The target is the Heme NO binding protein from Flavobacteriia.

Target sequence: MKGIVFTEFLQMVEDAHDYELVDQIINDVDPESEGVYTAVGTYSHTEIVALVVAYAQRSEQEVGEVLRKFGHHLLMVFHKSYPEFFEPNPTAFDLFSSIDNYIHIEVAKLYPDAELPRFEINKKTSGEMVMTYTSERKMSDLALGLIEKTLEHYKEDANIQRDFLNEDGSLVRFTITAQ

Starting minibinder sequence: RKYTREEKLALKERFLASASGLERSGSMSRAELNEAYQNAIAFYGALRGNVPAEKYAAYFERLTKKQQKILLKRKVARYQVMVDNGLDSLLDDN

Here is the predicted structure of the unmutated complex.
Amino acid sequence: MKGIVFTEFLQMVEDAHDYELVDQIINDVDPESEGVYTAVGTYSHTEIVALVVAYAQRSEQEVGEVLRKFGHHLLMVFHKSYPEFFEPNPTAFDLFSSIDNYIHIEVAKLYPDAELPRFEINKKTSGEMVMTYTSERKMSDLALGLIEKTLEHYKEDANIQRDFLNEDGSLVRFTITAQ
Amino acid sequence: RKYTREEKLALKERFLASASGLERSGSMSRAELNEAYQNAIAFYGALRGNVPAEKYAAYFERLTKKQQKILLKRKVARYQVMVDNGLDSLLDDN
């Protein structure tokens, strides 16, 4: 995991609360990094999960709720960092269709060791999109947050249905219906 | 409140200048650490348009000098991550 994931998660916590809480969750995890995340640094997936869990415990939230809120935060970061991923896509459905075939290809050039989820498009009409999320990271709550914020960014009202196609959460179907 | 690009750049320069002692081995006083930390809060608050600096002062003062140094290092490292990921557009007017 690149340092930006960590710095943006911790910034989300600071914005919602204060730096005392940020320092407390770092101390709970006692990470090798000491909470100093650098631009060139690469850090374990287990460290970001530990920070998410520590924040969820201290804030009395479910881990899934924290991940969903983090997806909302990250979408705005991606928009500021990579406006070229949004500019050619006039709708949220167009953006979602470009994830595997464009966005993830460009991300893999920048971060060749990144493990990226798959988003297979099963159906796309003007009123409905069905896509299947696949990842060993099992972060469909984060994906839900990214989807929700994308729809908000494009000012599109939609219903989102999530179906867990297996028990471990590594295979999830999103059905997005325009309202 | 909203901040102009010029205001954000001035706050950035003050933050980074006041934190420069972190790169020199071990010479920052507690007063210098506190000043650098307040400048960091002001800079990052200006990027968000809504965070008053005094919210953090009491907590920072309770830390040991070693803890203050680590906390300031986190703020400096975050700026470099921001630049390297193209987030310097946050310097644009709010």

All structures and binding effects described here come from computation, and however reasonable they look, none has been measured.

The binder's Arg48, in helix 2, forms a salt bridge with the target's Asp15. What happens when Arg48 is mutated to Ala?

Result: The mutation is predicted to be harmless, and the starting design is kept. Ala48 makes no lasting contact, while the binder's Arg78 gains a salt bridge with the target's Glu8. The original bridge appears dispensable.

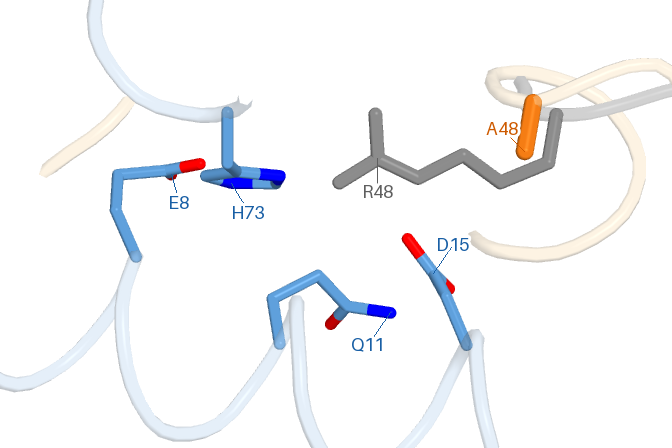
Arg48 to Ala, with the old side chain gray, the new one orange, and target residues Glu8, Gln11, Asp15 and His73 blue. Dashes in these pictures mark polar contacts in a single prediction; the text follows the consensus of the predictions, so the two can differ.

In binder helix 4, Asn85 rests against the target's Ile4 and hydrogen-bonds to Tyr111 and, through the backbone, to Ser81. How does Asn85 to Met fare?

Result: The score is essentially unchanged, so Asn stays. Met85 lies against Ile4 and Ser81, and this packing may offset the missing hydrogen bonds.

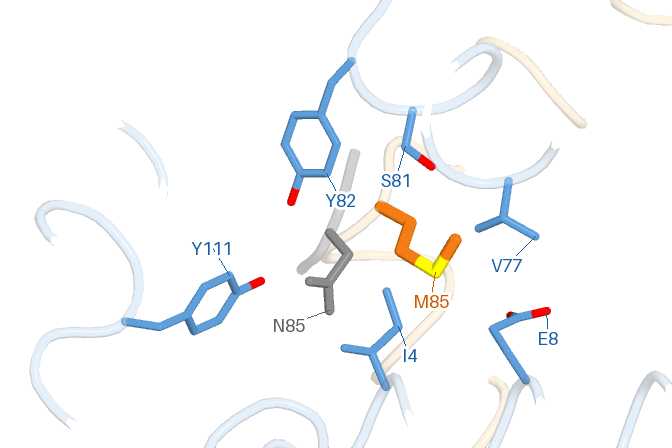
Asn85 to Met, near target Ile4, Ser81 and Tyr111.

Tyr59, in binder helix 3, lies against the target's Glu20 and Asp23 and hydrogen-bonds to the latter. What does Tyr59 to His do?

Result: It brings a large predicted loss. The binder can no longer be placed reliably, perhaps because the smaller ring cannot match tyrosine's packing and reach toward Asp23.

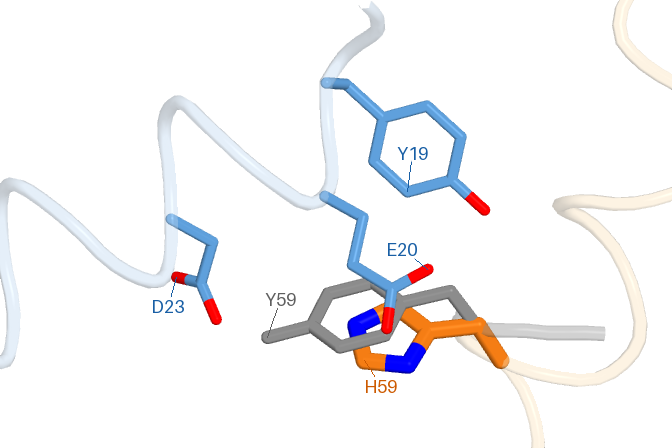
Tyr59 to His, near target Tyr19, Glu20 and Asp23.

The binder's Arg78, in helix 4, touches the target's Thr7 and Gln11 and hydrogen-bonds to Gln11. What follows from Arg78 to Gln?

Result: The variant is superior by the score and becomes the best design so far. Gln78 keeps the Thr7 contact and the hydrogen bond, and the binder's Arg48 now leans on Gln11. A shorter, neutral amide probably fits this spot more easily.

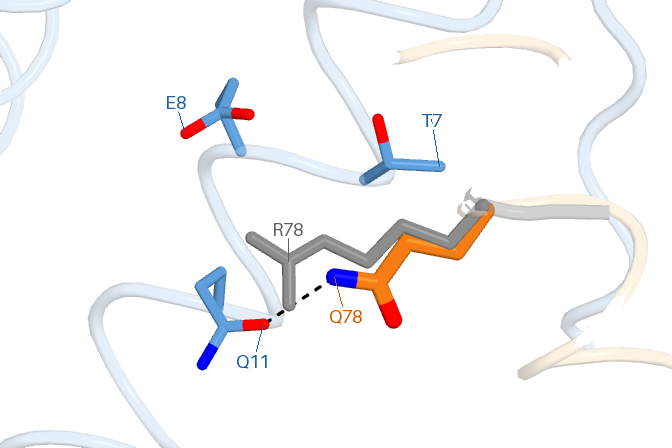
Arg78 to Gln, near target Thr7, Glu8 and Gln11.

With Gln78 in place, the binder's Arg48 hydrogen-bonds to the target's Gln11 and forms salt bridges with Glu14 and Asp15. What is the effect of Arg48 to Tyr?

Result: This step yields a predicted gain, and Tyr48 is carried forward with Gln78. The tyrosine hydrogen-bonds to the target's Glu8 and settles against Glu8, Gln11, His73 and Met76. Binder residues Tyr56, Tyr59 and Phe60 also gain contacts with the target's Tyr19. Since Ala48 made little difference, the benefit likely comes from what tyrosine adds, more than from removing the charge.

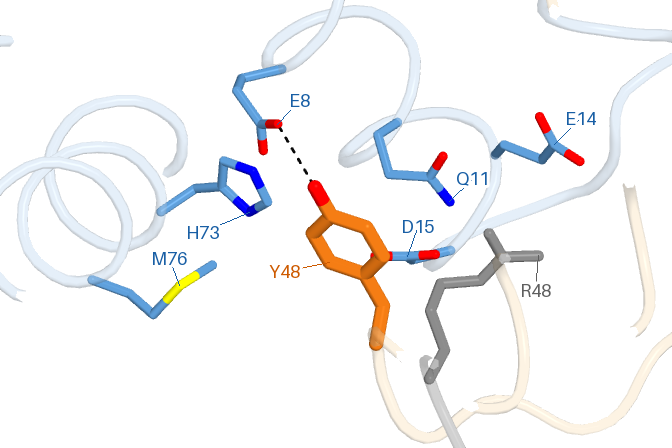
Arg48 to Tyr, among target Glu8, Gln11, Glu14, Asp15, His73 and Met76.

Leu90, in binder helix 5, rests on the target's Lys80. How does Leu90 to Ile compare?

Result: It is predicted to be very damaging. Ile90 still touches Lys80, but the binder's Tyr48 loses the target's Met76, and some contacts with Tyr19 go. Branching next to the backbone may disturb the helix, though the local contacts do not explain so large a drop.

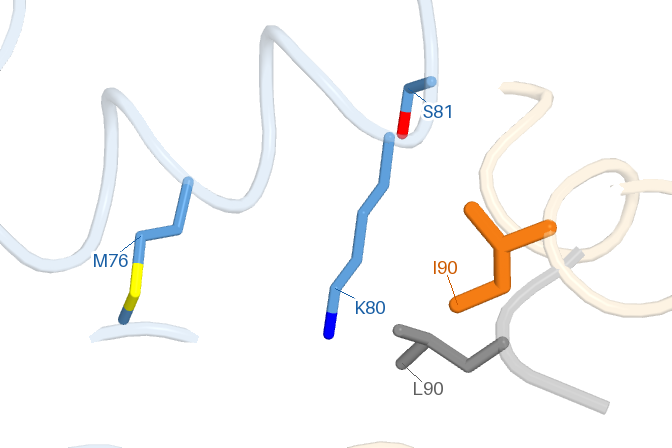
Leu90 to Ile, near target Met76, Lys80 and Ser81.

In binder helix 3, Tyr56 touches the target's Tyr19 and shares a backbone hydrogen bond with it. What comes of Tyr56 to Asp?

Result: The mutation is predicted to be tolerated, with no advantage, so Tyr56 remains. Asp56 touches Asp18 and Tyr19 and hydrogen-bonds to the Tyr19 backbone. These contacts may balance the repulsion from the target's nearby Glu14 and Asp18.

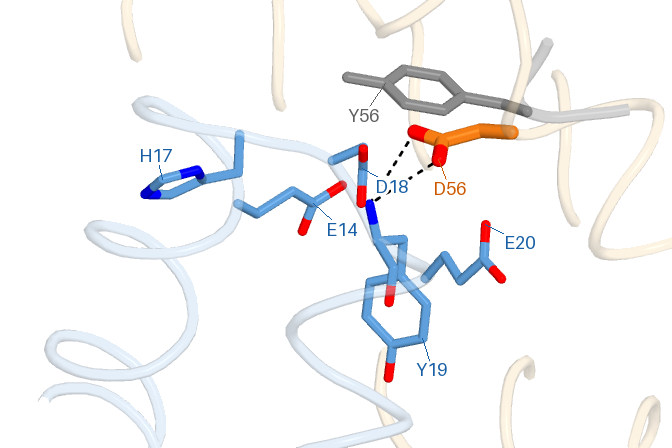
Tyr56 to Asp, near target Glu14, Asp18 and Tyr19.

In the best design so far, the binder's Asn85 retains its contact with the target's Ile4 and its backbone bond to Ser81. What about Asn85 to Val?

Result: The variant is a poorer predicted binder. Val85 keeps both interactions, but binder residues 56, 59 and 60 let go of the target's Tyr19. Valine's branched shape may shift how the binder sits.

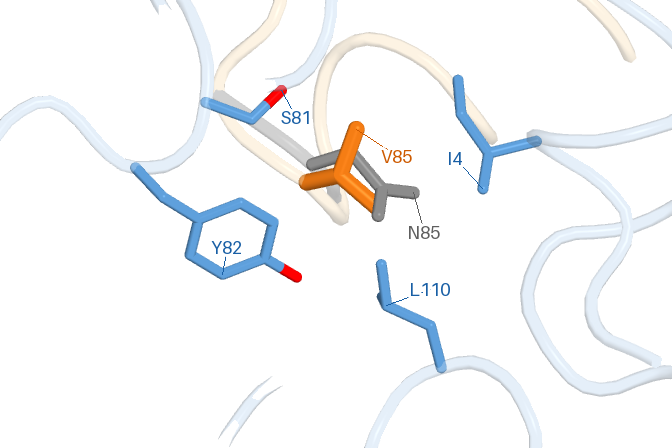
Asn85 to Val, near target Ile4, Ser81 and Tyr82.

At that same site, beside the target's Ile4 and Ser81, how does the binder's Asn85 to Leu perform?

Result: It is far inferior by the score. Leu85 touches the target's Ile4 and Tyr111, but the bond to Ser81 is gone, and the binder's Tyr48 parts from Met76. Methionine was tolerated in the starting design, so shape may matter more here than hydrophobicity.

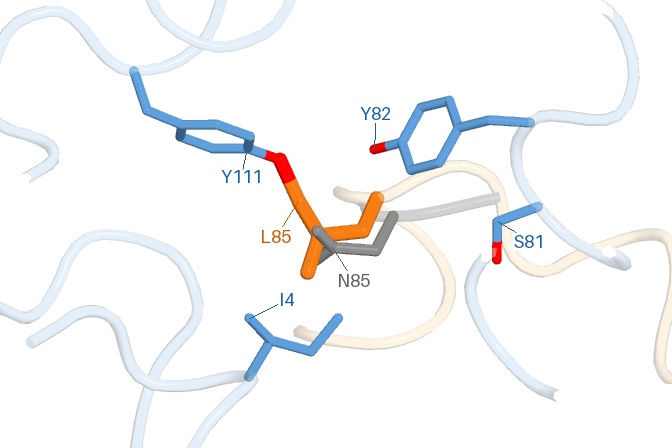
Asn85 to Leu, near target Ile4, Ser81 and Tyr111.

Leu63, in a binder loop, only grazes the target's Asp23. What does Leu63 to Ile change?

Result: The step is predicted to be harmful. Ile63 has no persistent target contact, and binder residues 56, 59 and 60 lose their hold on the target's Tyr19. Leucine may help shape this part of the binder.

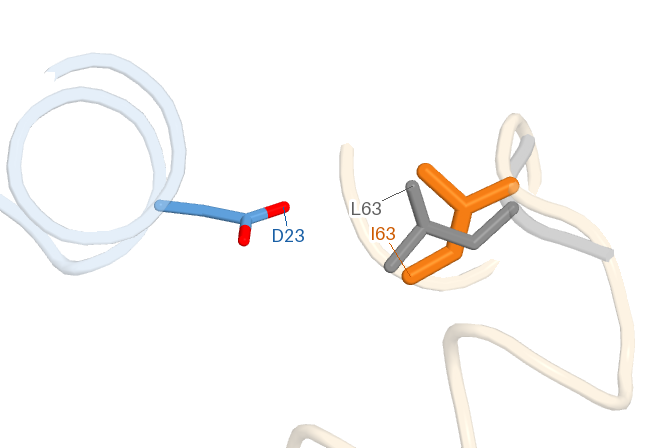
Leu63 to Ile, beside target Asp23.

Arg74, in binder helix 4, forms a salt bridge with the target's Asp23, hydrogen-bonds to the Glu34 backbone, and lies along Ile26, Gly35 and Val36. What happens with Arg74 to Thr?

Result: The predicted loss is severe, and no dependable binding arrangement emerges. Short, uncharged threonine presumably can neither pair with Asp23 nor reach across to the target's loop.

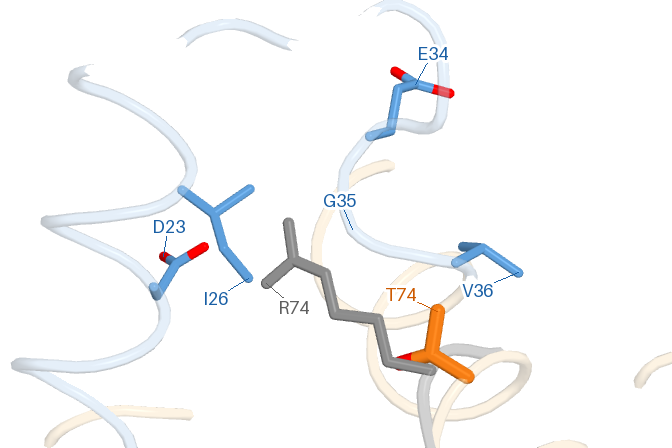
Arg74 to Thr, overlaid on the earlier design's pose, with target Asp23, Ile26, Glu34, Gly35 and Val36.

The binder's Tyr59 now spans the target's Tyr19, Glu20 and Asp23, still hydrogen-bonding to Asp23. How does Tyr59 to Gln turn out?

Result: This is a much poorer predicted binder. Gln59 engages only Tyr19, and the binder's Arg62 loses its salt bridge with Glu20. Together with the histidine result, this suggests that the site needs tyrosine's long ring and hydroxyl.

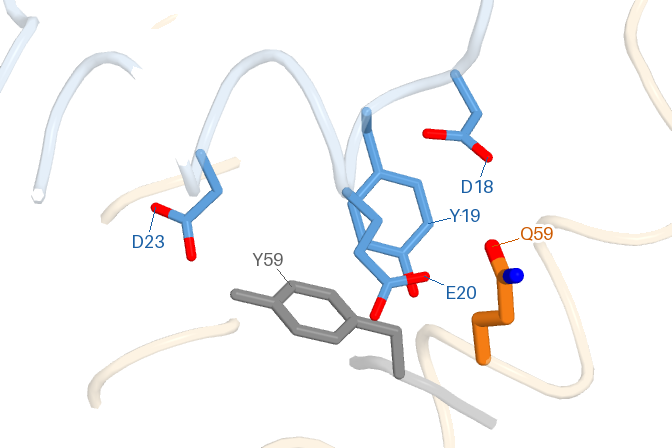
Tyr59 to Gln, near target Tyr19, Glu20 and Asp23.

Val81, in binder helix 4, nestles among the target's Ile4, Thr7, Thr38 and Ala39. What is the outcome of Val81 to Ile?

Result: By the score, the variant is inferior. Ile81 reaches the target's Gly3 and Tyr37 but leaves Thr7, and several binder contacts with Tyr19 disappear. The extra carbon may crowd a hollow that valine already fills.

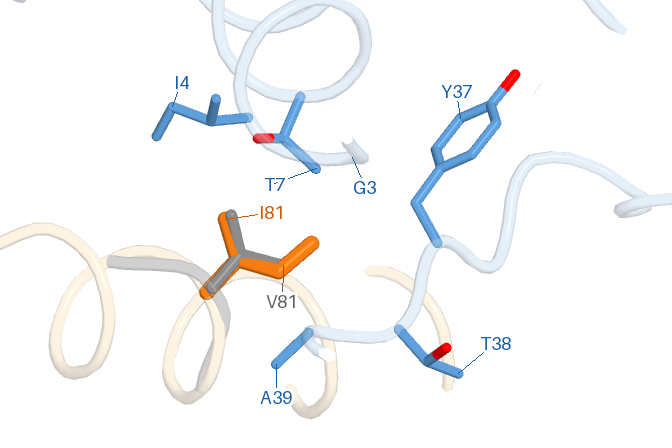
Val81 to Ile, among target Gly3, Ile4, Thr7, Tyr37, Thr38 and Ala39.

The binder's Gln78 touches the target's Thr7 and hydrogen-bonds to Gln11. What does Gln78 to Glu bring?

Result: It is predicted to be highly damaging, leaving the binder's position uncertain. Glutamate is similar in shape but cannot donate a side-chain hydrogen bond, as both Arg and Gln can. Its charge probably also clashes with the target's nearby Glu8.

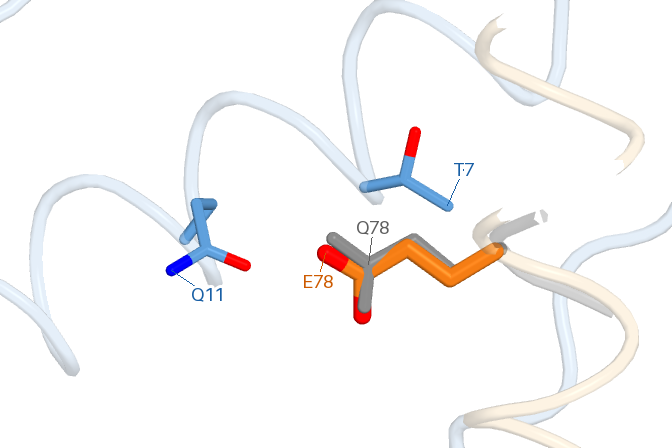
Gln78 to Glu, overlaid on the earlier design's pose, with target Thr7 and Gln11.

Back in the binder loop, where Leu63 brushes the target's Asp23, how does Leu63 to Gln fare?

Result: There is a predicted loss. Gln63 hardly meets Asp23 either, although the binder's Gln67 and Leu71 gain contacts with it. As with isoleucine, the cause may lie within the binder.

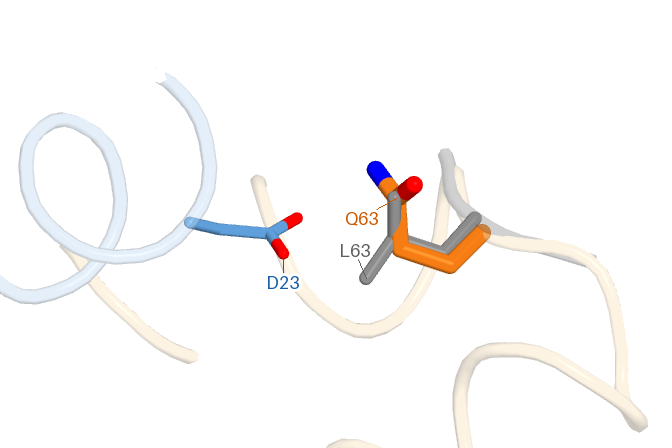
Leu63 to Gln, beside target Asp23.

Asn85 of the binder still sits against the target's Ile4, with its backbone bond to Ser81. What is the effect of Asn85 to His?

Result: The mutation is predicted to be harmful. His85 preserves both interactions and adds a hydrogen bond to the target's Tyr111, yet binder residues 56, 59 and 60 lose Tyr19. The rigid ring may, like the branched side chains, fit less easily than Asn or flexible Met.

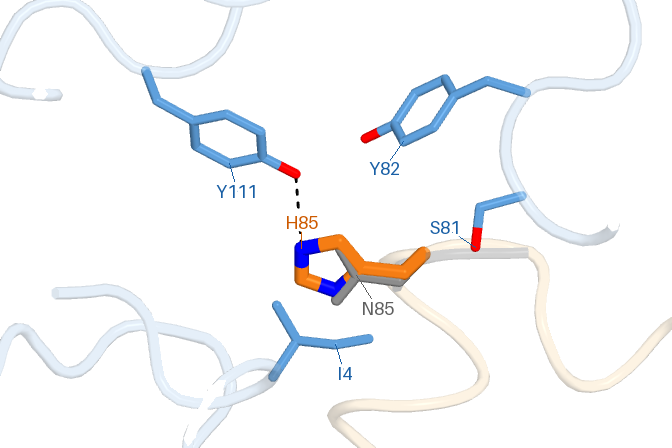
Asn85 to His, near target Ile4, Ser81 and Tyr111.

Gln80, in binder helix 4, makes only glancing contact with the target's Ala39. What follows from Gln80 to Met?

Result: The variant is inferior by the score. Met80 remains marginal, while the binder's distant Tyr48 loses its packing against the target's Glu8, His73 and Met76. Nothing at the mutated site explains this.

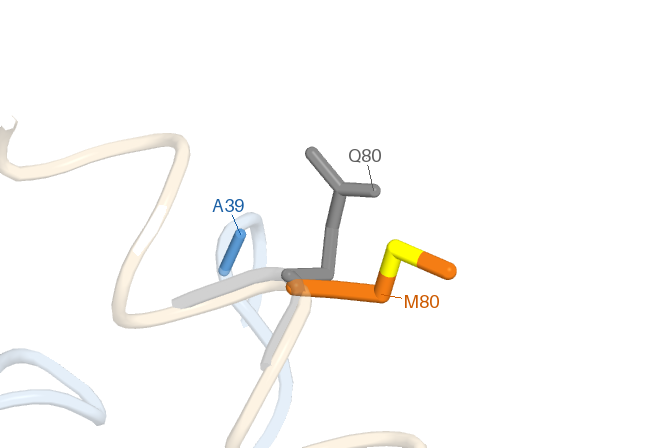
Gln80 to Met, beside target Ala39.

The best design overall carries Arg78 to Gln and Arg48 to Tyr. It is a far better predicted binder than the starting design, and its interface is modelled with confidence.

Final sequence: RKYTREEKLALKERFLASASGLERSGSMSRAELNEAYQNAIAFYGALYGNVPAEKYAAYFERLTKKQQKILLKRKVAQYQVMVDNGLDSLLDDN

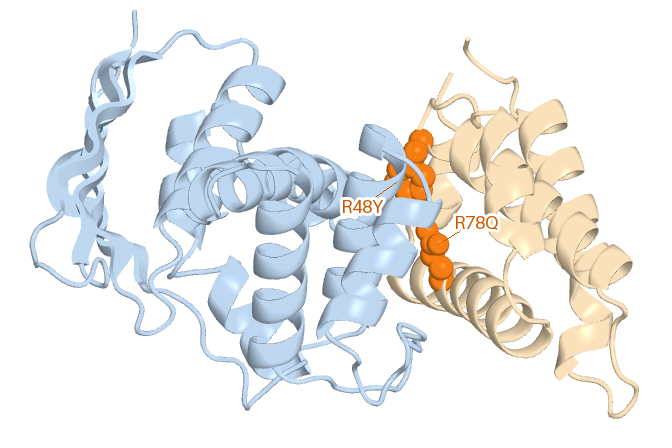
The final complex, with the target pale blue, the binder pale orange, and the side chains that differ from the start as orange spheres.

The predictions favor a binder that meets the target's Asp23 with both a long, positive Arg74 and a hydrogen-bonding Tyr59. They favor tyrosine at binder position 48, reaching from the target's Glu8 to His73 and Met76, and neutral glutamine at 78, facing Thr7 and Gln11. Near the target's Ile4, they prefer compact valine at binder position 81 and asparagine at 85, where methionine was also tolerated in the starting design. Leucine is preferred at binder position 90, against the target's Lys80. Binder position 56 is more forgiving.

The predictions argue against shortening binder residues 59 or 74, placing an acid at 78, enlarging 81, putting Val, Leu or His at 85, or swapping Leu90 for Ile. They also favor retaining the binder's Leu63 and Gln80, even though both sit at the very edge of the interface.